# Side-chain replacements in an antibody Fv against archaeal tRNA-guanine(15) transglycosylase

Target sequence: MKIKSRNVLRKTDEKALINDIVEAFGDASAFINKKLEHVATDEWEFIFVEGESMLFKVEGKVFPTVKGALRLNPARRRVVVDPGAVKFLINGADVMGPGVVEADPSIKEGDLVIVVEKAHGKALAIGRALVAGNEMPGKKGKAVKSIHYVGDELWNLEQK

Starting Fv, with VH and VL each numbered sequentially: VH: QVQLQQSGAEVKKPGESLKISCKGSGYSFTDAYIGWVRQMPGKGLEWMGIIYPGDSYIRYSPSFQGQVTISADKSISTAYMQWSSLKASDTAMYYCARDEAFDLDGDIFDIINGFDIWGQGTMVTVSS VL: DIQMTQSPSTLSASVGDRVTITCRASQSINNYVAWYQQKPGKAPKLLIYQTSKLQSGVPSRFSGSESGTEFTLTISSLQPDDFATYYCQQYHGGLYTFGQGTKLEIK

Predicted starting complex, target first:
Amino acid sequence: MKIKSRNVLRKTDEKALINDIVEAFGDASAFINKKLEHVATDEWEFIFVEGESMLFKVEGKVFPTVKGALRLNPARRRVVVDPGAVKFLINGADVMGPGVVEADPSIKEGDLVIVVEKAHGKALAIGRALVAGNEMPGKKGKAVKSIHYVGDELWNLEQK
Amino acid sequence: QVQLQQSGAEVKKPGESLKISCKGSGYSFTDAYIGWVRQMPGKGLEWMGIIYPGDSYIRYSPSFQGQVTISADKSISTAYMQWSSLKASDTAMYYCARDEAFDLDGDIFDIINGFDIWGQGTMVTVSS
Amino acid sequence: DIQMTQSPSTLSASVGDRVTITCRASQSINNYVAWYQQKPGKAPKLLIYQTSKLQSGVPSRFSGSESGTEFTLTISSLQPDDFATYYCQQYHGGLYTFGQGTKLEIK
């Protein structure tokens, strides 16, 4: 994956981004008084914060990357998985319902979600909900479609 | 010493049930995965599925989904594979093998994805 | 599903030879590829994991590498103990897949 462009956000775009983050997650303090850059690659668009790939554009929406989720530790949109699922998620597998311990009940089908492991709450993957959050624990079959995970090409994008 | 000890050879008839075992010792049984691998006579290795005994999380190979049941009893450090109705085509050597869990507190990207310890195998012969 | 096509199926070689065995993945994968040695009547033995990392206790004449979707096991100077069947195995998308195997025979 190769960087095609990298530009500091214009102030109007920065203001719009901060408003979207506050609306989505209730807190944008991690982005205030920071160097914000729009970075486009051959596959993904990012917002870099102080040179780190913190947000990316997914299906027309800006959402945390796994690195972003690890730094921001958002309280919303979380899907918590059992330790046994971890090895599969960090290898690009979808989240299966039997591996889900709990999920944010505000999650709706089609929502972007942050998949976290139970023991420490560490983000492992970003995915799309295939069912509502309250339907995920114990669901037969897939609960979350994997989009981006720890150790993938997006994660390994060289920065700075 | 880390070991996986499998149950002894089995001679069965078509239609019979069977449960074979794999007992782990010398390591924390609940902190690693146990995979199952079939080897038909004169053939290669085939992954059948895997279990994490710590939480009973299971994945099956698509080729074996619905044909076998994988389970574990962590109180006796033992994993199992079970057939409800054996076929002659189930005649094979069956191995269990350990796949280490990675350490989330250390370098979370240093994943060991190989089967580092293998049981001795259980030969299952199904013939009329 | 990812398939690992292993070649050659059989390889004849002499003690001291440099040999290579290749596995080709059907699509782009990560580096979670392992290599196993199996002797008749025995369980497989892990040689290489994560494409190029040598398992503890395995002689340094064994090495692994990758180029694109192609993964290679190399034995730099074949020893009598190395005549066996070799399997590659990948771990991707939550699935484990073995190659078909390569029987390494004495010439």

All structures and binding effects described here come from computational prediction rather than measurement.

## Design 1: VH Tyr52Phe

VH Tyr52, in CDR-H2, rests against target Pro83 and Gly84. Replacing it with phenylalanine is predicted to boost binding, and this design becomes the baseline.

The ring keeps the same neighbors, so the contacts alone do not explain the gain. Possibly this surface suits a nonpolar ring, since a hydroxyl that finds no partner is costly to take out of water.

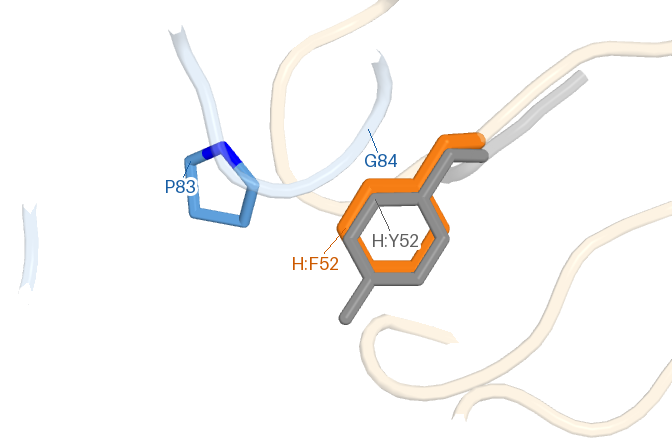
VH Tyr52Phe beside target Pro83 and Gly84, with the old side chain gray, the new one orange and the target residues blue. Throughout, dashed lines are the polar contacts of just the one model drawn; only those that persist from model to model count as bonds in the text.

## Design 2: VH Asn113Asp and VL Asn30Tyr

VH Asn113 in CDR-H3 grazes target Lys87, and VL Asn30 in CDR-L1 grazes target Asn91. Together, their replacements are predicted to diminish binding sharply, so neither is kept.

VH Asp113 remains marginal to Lys87, while VL Tyr30 brushes target Gly151 and Asn156. Such faint contacts offer no clear cause for so large a loss.

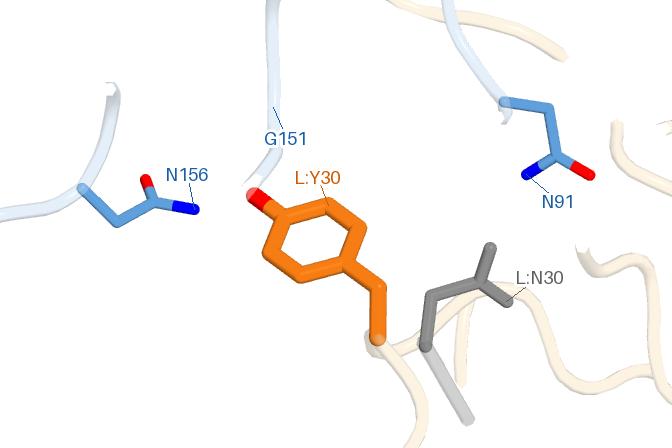
VL Asn30Tyr with target Asn91, Gly151 and Asn156.

## Design 3: VH Phe109Gly and Ile112Val

In CDR-H3, VH Phe109 lies against target Val150 and Trp155, and the backbone of VH Ile112 hydrogen-bonds to target Lys87. The prediction for this pair is greatly diminished binding, and the baseline stands.

The Fv shifts on the target: Gly109 makes no lasting contact, and Val112 only skims Lys87. Removing a large hydrophobic ring and making the loop more flexible could explain this, although the valine may share the blame.

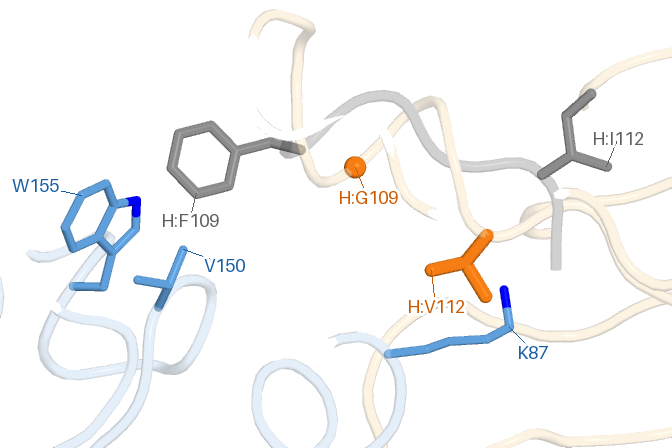
VH Phe109Gly and Ile112Val with target Lys87, Val150 and Trp155.

## Design 4: VH Tyr57Phe and Arg59Lys

VH Tyr57 covers target Gly84, Ala85, Phe88 and Gly99, while its CDR-H2 neighbor Arg59 leans on target Phe88 and Met96. These replacements are predicted to diminish binding severely and are discarded.

No reliable binding arrangement emerges, so new contacts cannot be assigned. Even chemically conservative replacements remove something, here a hydroxyl and a flat guanidinium group, and either might matter around Phe88.

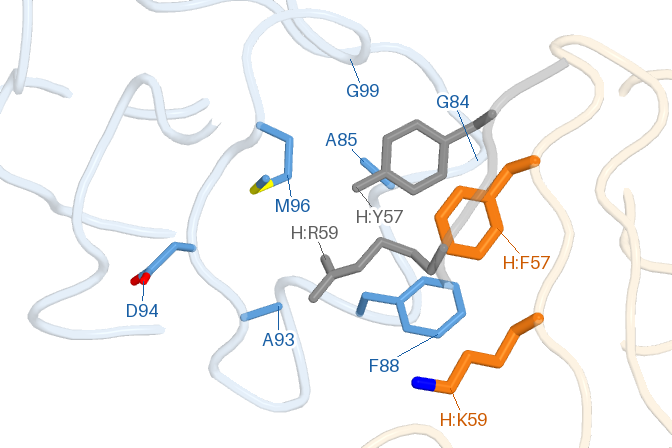
VH Tyr57Phe and Arg59Lys with target residues including Gly84, Ala85, Phe88, Met96 and Gly99.

## Design 5: VH Asp55Ser and VL Gly93Met

VH Asp55 in CDR-H2 hydrogen-bonds to the backbone of target Gly84 but sits against the like-charged target Asp82. VL Gly93 in CDR-L3 forms a backbone-to-backbone hydrogen bond with target Asn91. Predicted binding is essentially unchanged by the pair, and the baseline stays.

VH Ser55 trades the Gly84 bond and the charge repulsion for a hydrogen bond to Asp82. VL Met93 retains the backbone bond and adds contact with target Gly92. Each effect may be small, or the two may cancel.

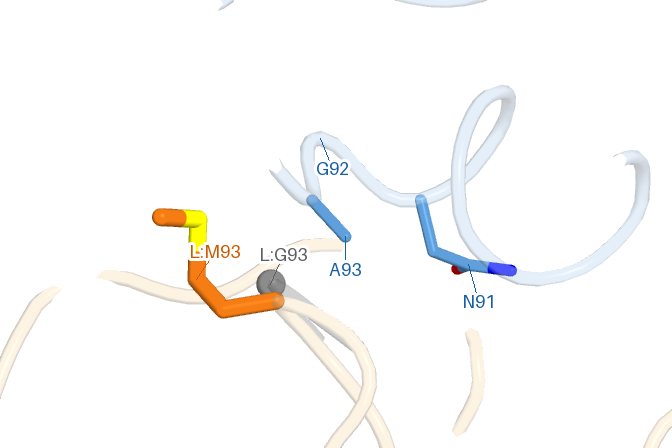
VL Gly93Met with target Asn91, Gly92 and Ala93.

## Design 6: VH Phe52Leu and Asp105Glu

VH Phe52 spans target Pro83 and Gly84, and VH Asp105 in CDR-H3 lightly touches target His120. This design is predicted to diminish binding and is set aside.

Leu52 reaches only Gly84, leaving VH Asp55 to meet Pro83, and Glu105 finds no stable partner. A branched side chain may cover this patch less well than a flat ring, but the glutamate could also contribute.

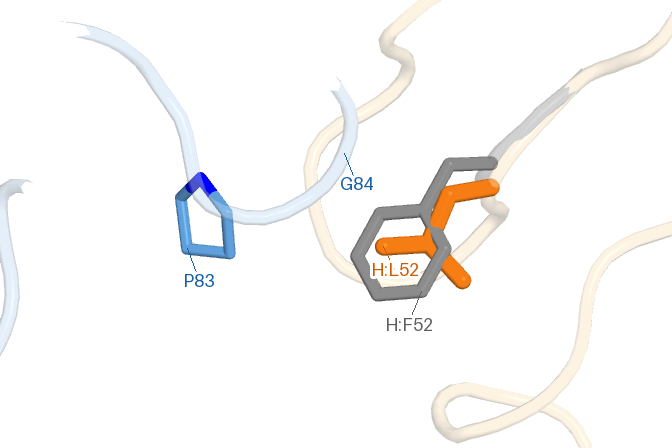
VH Phe52Leu with target Pro83 and Gly84.

## Design 7: VH Asp55Ser and VL His92Tyr

VH Asp55 still faces target Asp82 and bonds to the Gly84 backbone, while VL His92 in CDR-L3 hydrogen-bonds through its backbone to target Asn91. The combination is predicted to boost binding, and both replacements enter the baseline.

VH Ser55 again bonds to Asp82, and VL Tyr92 only brushes target Asn91, Gly92 and Tyr149. Hydrogen bonds also appear elsewhere, from VH Asn113 to target Asn91 and from VL Tyr32 to target Tyr149 and the Ile90 backbone. Because the serine brought no net gain in design 5, the benefit may depend on this adjustment around the tyrosine, though neither replacement is tested alone.

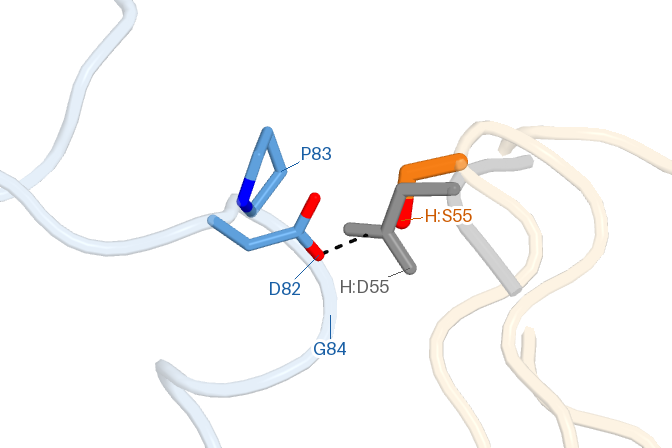
VH Asp55Ser with target Asp82, Pro83 and Gly84.

## Design 8: VH Tyr57Asn

VH Tyr57 now lies across target Asp82, Gly84, Ala85, Phe88, Pro98 and Gly99. Asparagine here is predicted to diminish binding drastically, so tyrosine stays.

The model cannot place the Fv with confidence. This single replacement points to Tyr57 as an anchor, probably because a small amide cannot cover the broad, mostly nonpolar surface beneath the ring.

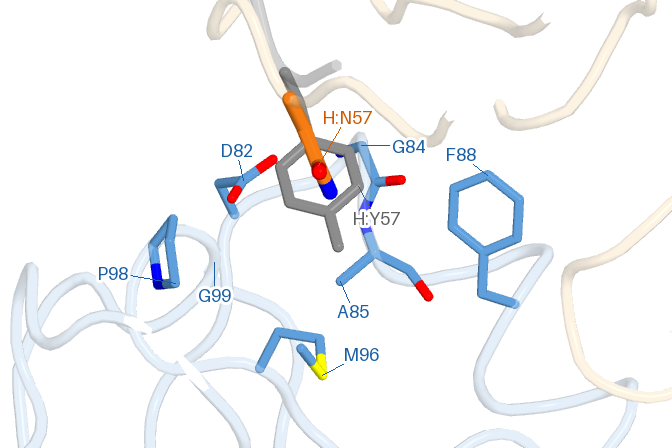
VH Tyr57Asn with target residues including Gly84, Ala85, Phe88, Pro98 and Gly99.

## Design 9: VH Phe102Pro and VL Tyr92Phe

VH Phe102 in CDR-H3 contacts target Val86, Lys87 and Ile90, while VL Tyr92 skims target Asn91, Gly92 and Tyr149. A boost in binding is predicted for the pair, which becomes the new baseline.

VH Pro102 keeps Val86 and Lys87 but gives up Ile90, and VL Phe92 settles onto Gly92. Further packing forms between VH Leu104 and target Val86, VH Ile111 and target Lys87, and VL Tyr32 and target Tyr149, although VH Asn113 loses its bond to Asn91. Proline may stiffen the loop in a useful shape, and phenylalanine may seat more closely, but their contributions cannot be separated.

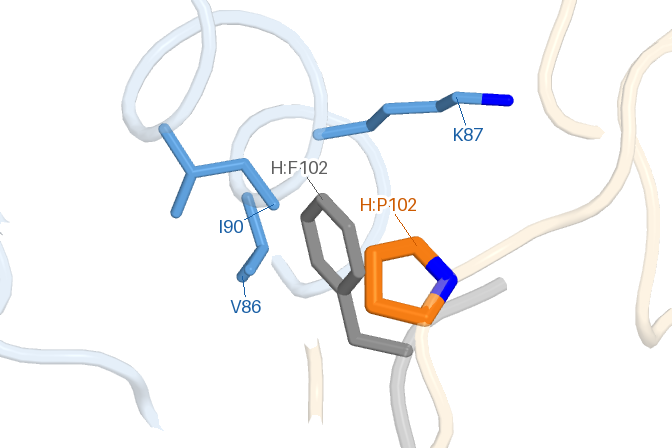
VH Phe102Pro with target Val86, Lys87 and Ile90.

## Design 10: VH Tyr33Gly and Asp105Pro

VH Tyr33 in CDR-H1 hydrogen-bonds to the backbone of target Gly84 and presses against Gly84, Lys87 and Phe88. VH Asp105 hydrogen-bonds to target His120. Replacing both is predicted to diminish binding heavily, and the baseline is retained.

The complex has no dependable predicted arrangement. Deleting the tyrosine side chain plausibly leaves a gap over the target helix, while proline removes a bonding group and may distort CDR-H3.

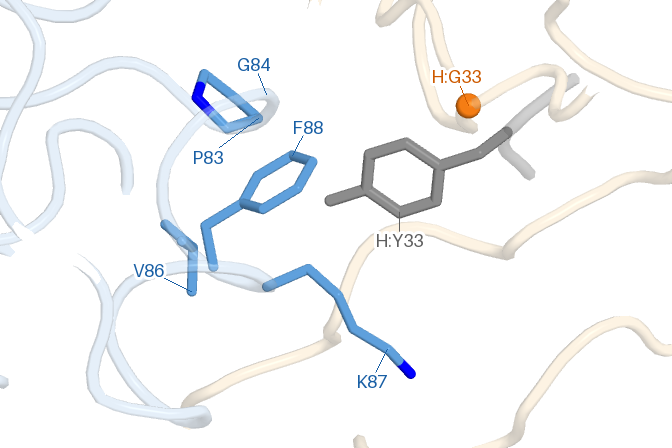
VH Tyr33Gly with target residues including Gly84, Lys87 and Phe88.

## Design 11: VH Ser55Tyr

VH Ser55 hydrogen-bonds to target Asp82. With tyrosine in its place, binding is predicted to diminish, so serine remains.

The ring lies against target Asp82 and Pro83, but the hydrogen bond is gone. An exposed carboxylate is probably better served by a small donor than by aromatic bulk.

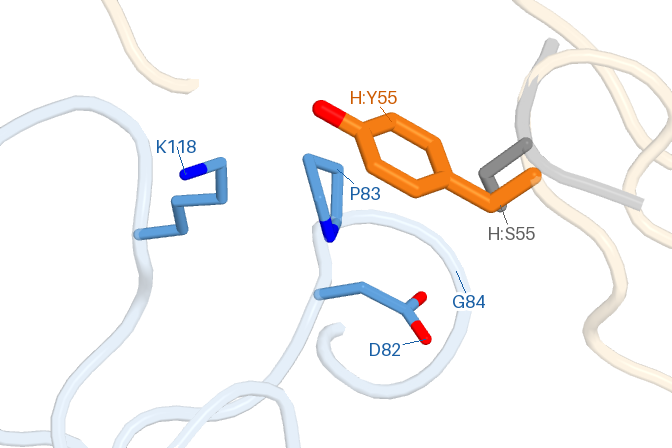
VH Ser55Tyr with target Asp82, Pro83, Gly84 and Lys118.

## Design 12: VL Asn30Tyr

VL Asn30 makes glancing contact with target Tyr149, Gly151 and Asp152. On its own, tyrosine leaves predicted binding about the same and is not adopted.

VL Tyr30 only grazes target Tyr149, and VL Tyr32 no longer packs against that residue. The position appears peripheral, so the loss in design 2 may reflect the accompanying replacement or the earlier baseline.

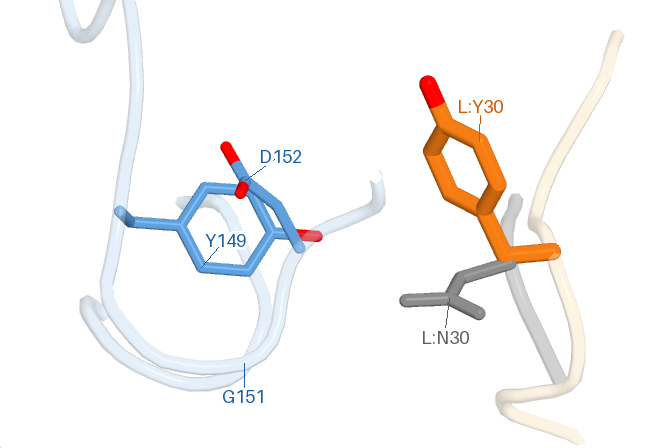
VL Asn30Tyr with target Tyr149, Gly151 and Asp152.

## Design 13: VH Tyr57Asn and Arg59Ala

VH Tyr57 covers target Gly84, Ala85, Phe88, Pro98 and Gly99, and VH Arg59 adjoins Phe88. Shrinking both is predicted to diminish binding markedly, and neither replacement is kept.

Both new residues touch Phe88, and Asn57 also reaches target Met96, but its other contacts vanish. VH Phe52 leaves target Pro83, and VH Asp99 and Glu100 lose packing and a backbone bond, respectively, at target Lys87. A new backbone bond from VL Phe92 to target Asn91 does not compensate. As in design 8, the missing ring is the likely cause.

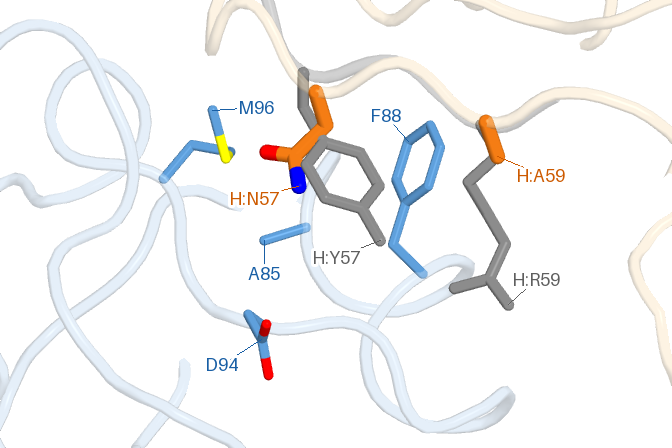
VH Tyr57Asn and Arg59Ala with target Ala85, Phe88, Asp94 and Met96, with the old binder laid onto the new pose.

## Design 14: VH Gly106Thr and Asn113Asp

In CDR-H3, VH Gly106 has no persistent target contact, and VH Asn113 brushes target Lys87 and Asn91. No appreciable change in binding is predicted, and the baseline holds.

Thr106 grazes target Lys122, and Asp113 forms a salt bridge with Lys87. VH Leu104 gains contact with target Glu117 and a backbone bond to Lys122. These additions may only repay the cost of shedding water, particularly as Lys87 already pairs with VH Asp99 in the baseline.

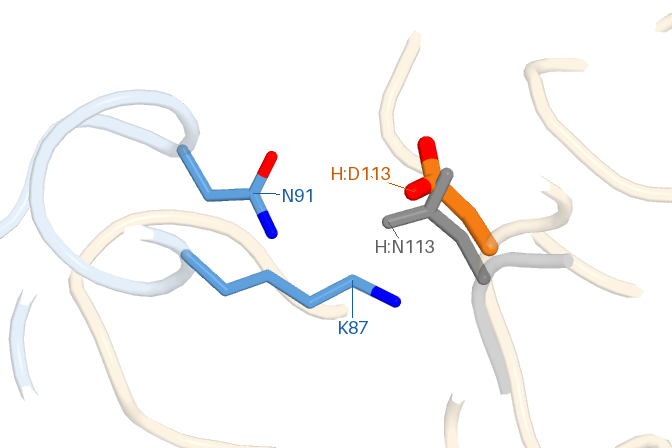
VH Asn113Asp with target Lys87 and Asn91.

## The resulting Fv

Design 9 is the best overall and is predicted to boost binding greatly over the start. It carries VH Tyr52Phe, Asp55Ser and Phe102Pro, with VL His92Phe, and its interface is modelled with confidence.

Final sequence: VH: QVQLQQSGAEVKKPGESLKISCKGSGYSFTDAYIGWVRQMPGKGLEWMGIIFPGSSYIRYSPSFQGQVTISADKSISTAYMQWSSLKASDTAMYYCARDEAPDLDGDIFDIINGFDIWGQGTMVTVSS VL: DIQMTQSPSTLSASVGDRVTITCRASQSINNYVAWYQQKPGKAPKLLIYQTSKLQSGVPSRFSGSESGTEFTLTISSLQPDDFATYYCQQYFGGLYTFGQGTKLEIK

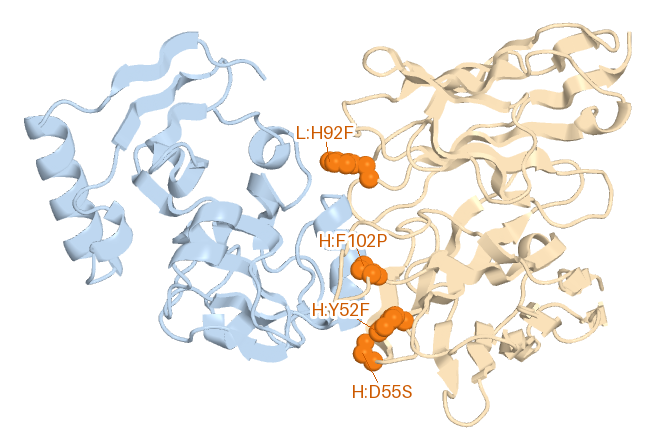
The whole final complex, with the target pale blue, the binder pale orange and side chains that differ from the start as orange spheres.

## What this target wants from a binder

The predictions favor aromatic cover along the target helix from Pro83 to Phe88. Tyrosine at VH 57 has the clearest support, and phenylalanine outperforms tyrosine at VH 52. VH Tyr33, Arg59 and Ile112 also appear worth keeping, as does VH Phe109 beside target Val150, although each was only replaced as part of a pair.

Among polar contacts, the favored design gives target Asp82 a small neutral donor at VH 55, pairs target Lys87 with VH Asp99 and bonds target His120 to VH Asp105. Target Asn91 meets the backbone of VL Gly93, flanked by the rings of VL Tyr32, Tyr91 and Phe92. Proline at VH 102 and phenylalanine at VL 92 are favored together.

The predictions argue against shrinking the rings that contact the target, placing tyrosine at VH 55, or assuming that conservative replacements near Phe88 are safe. Extra bulk at VL 30 brings no predicted benefit, nor does the design that adds another salt bridge to Lys87.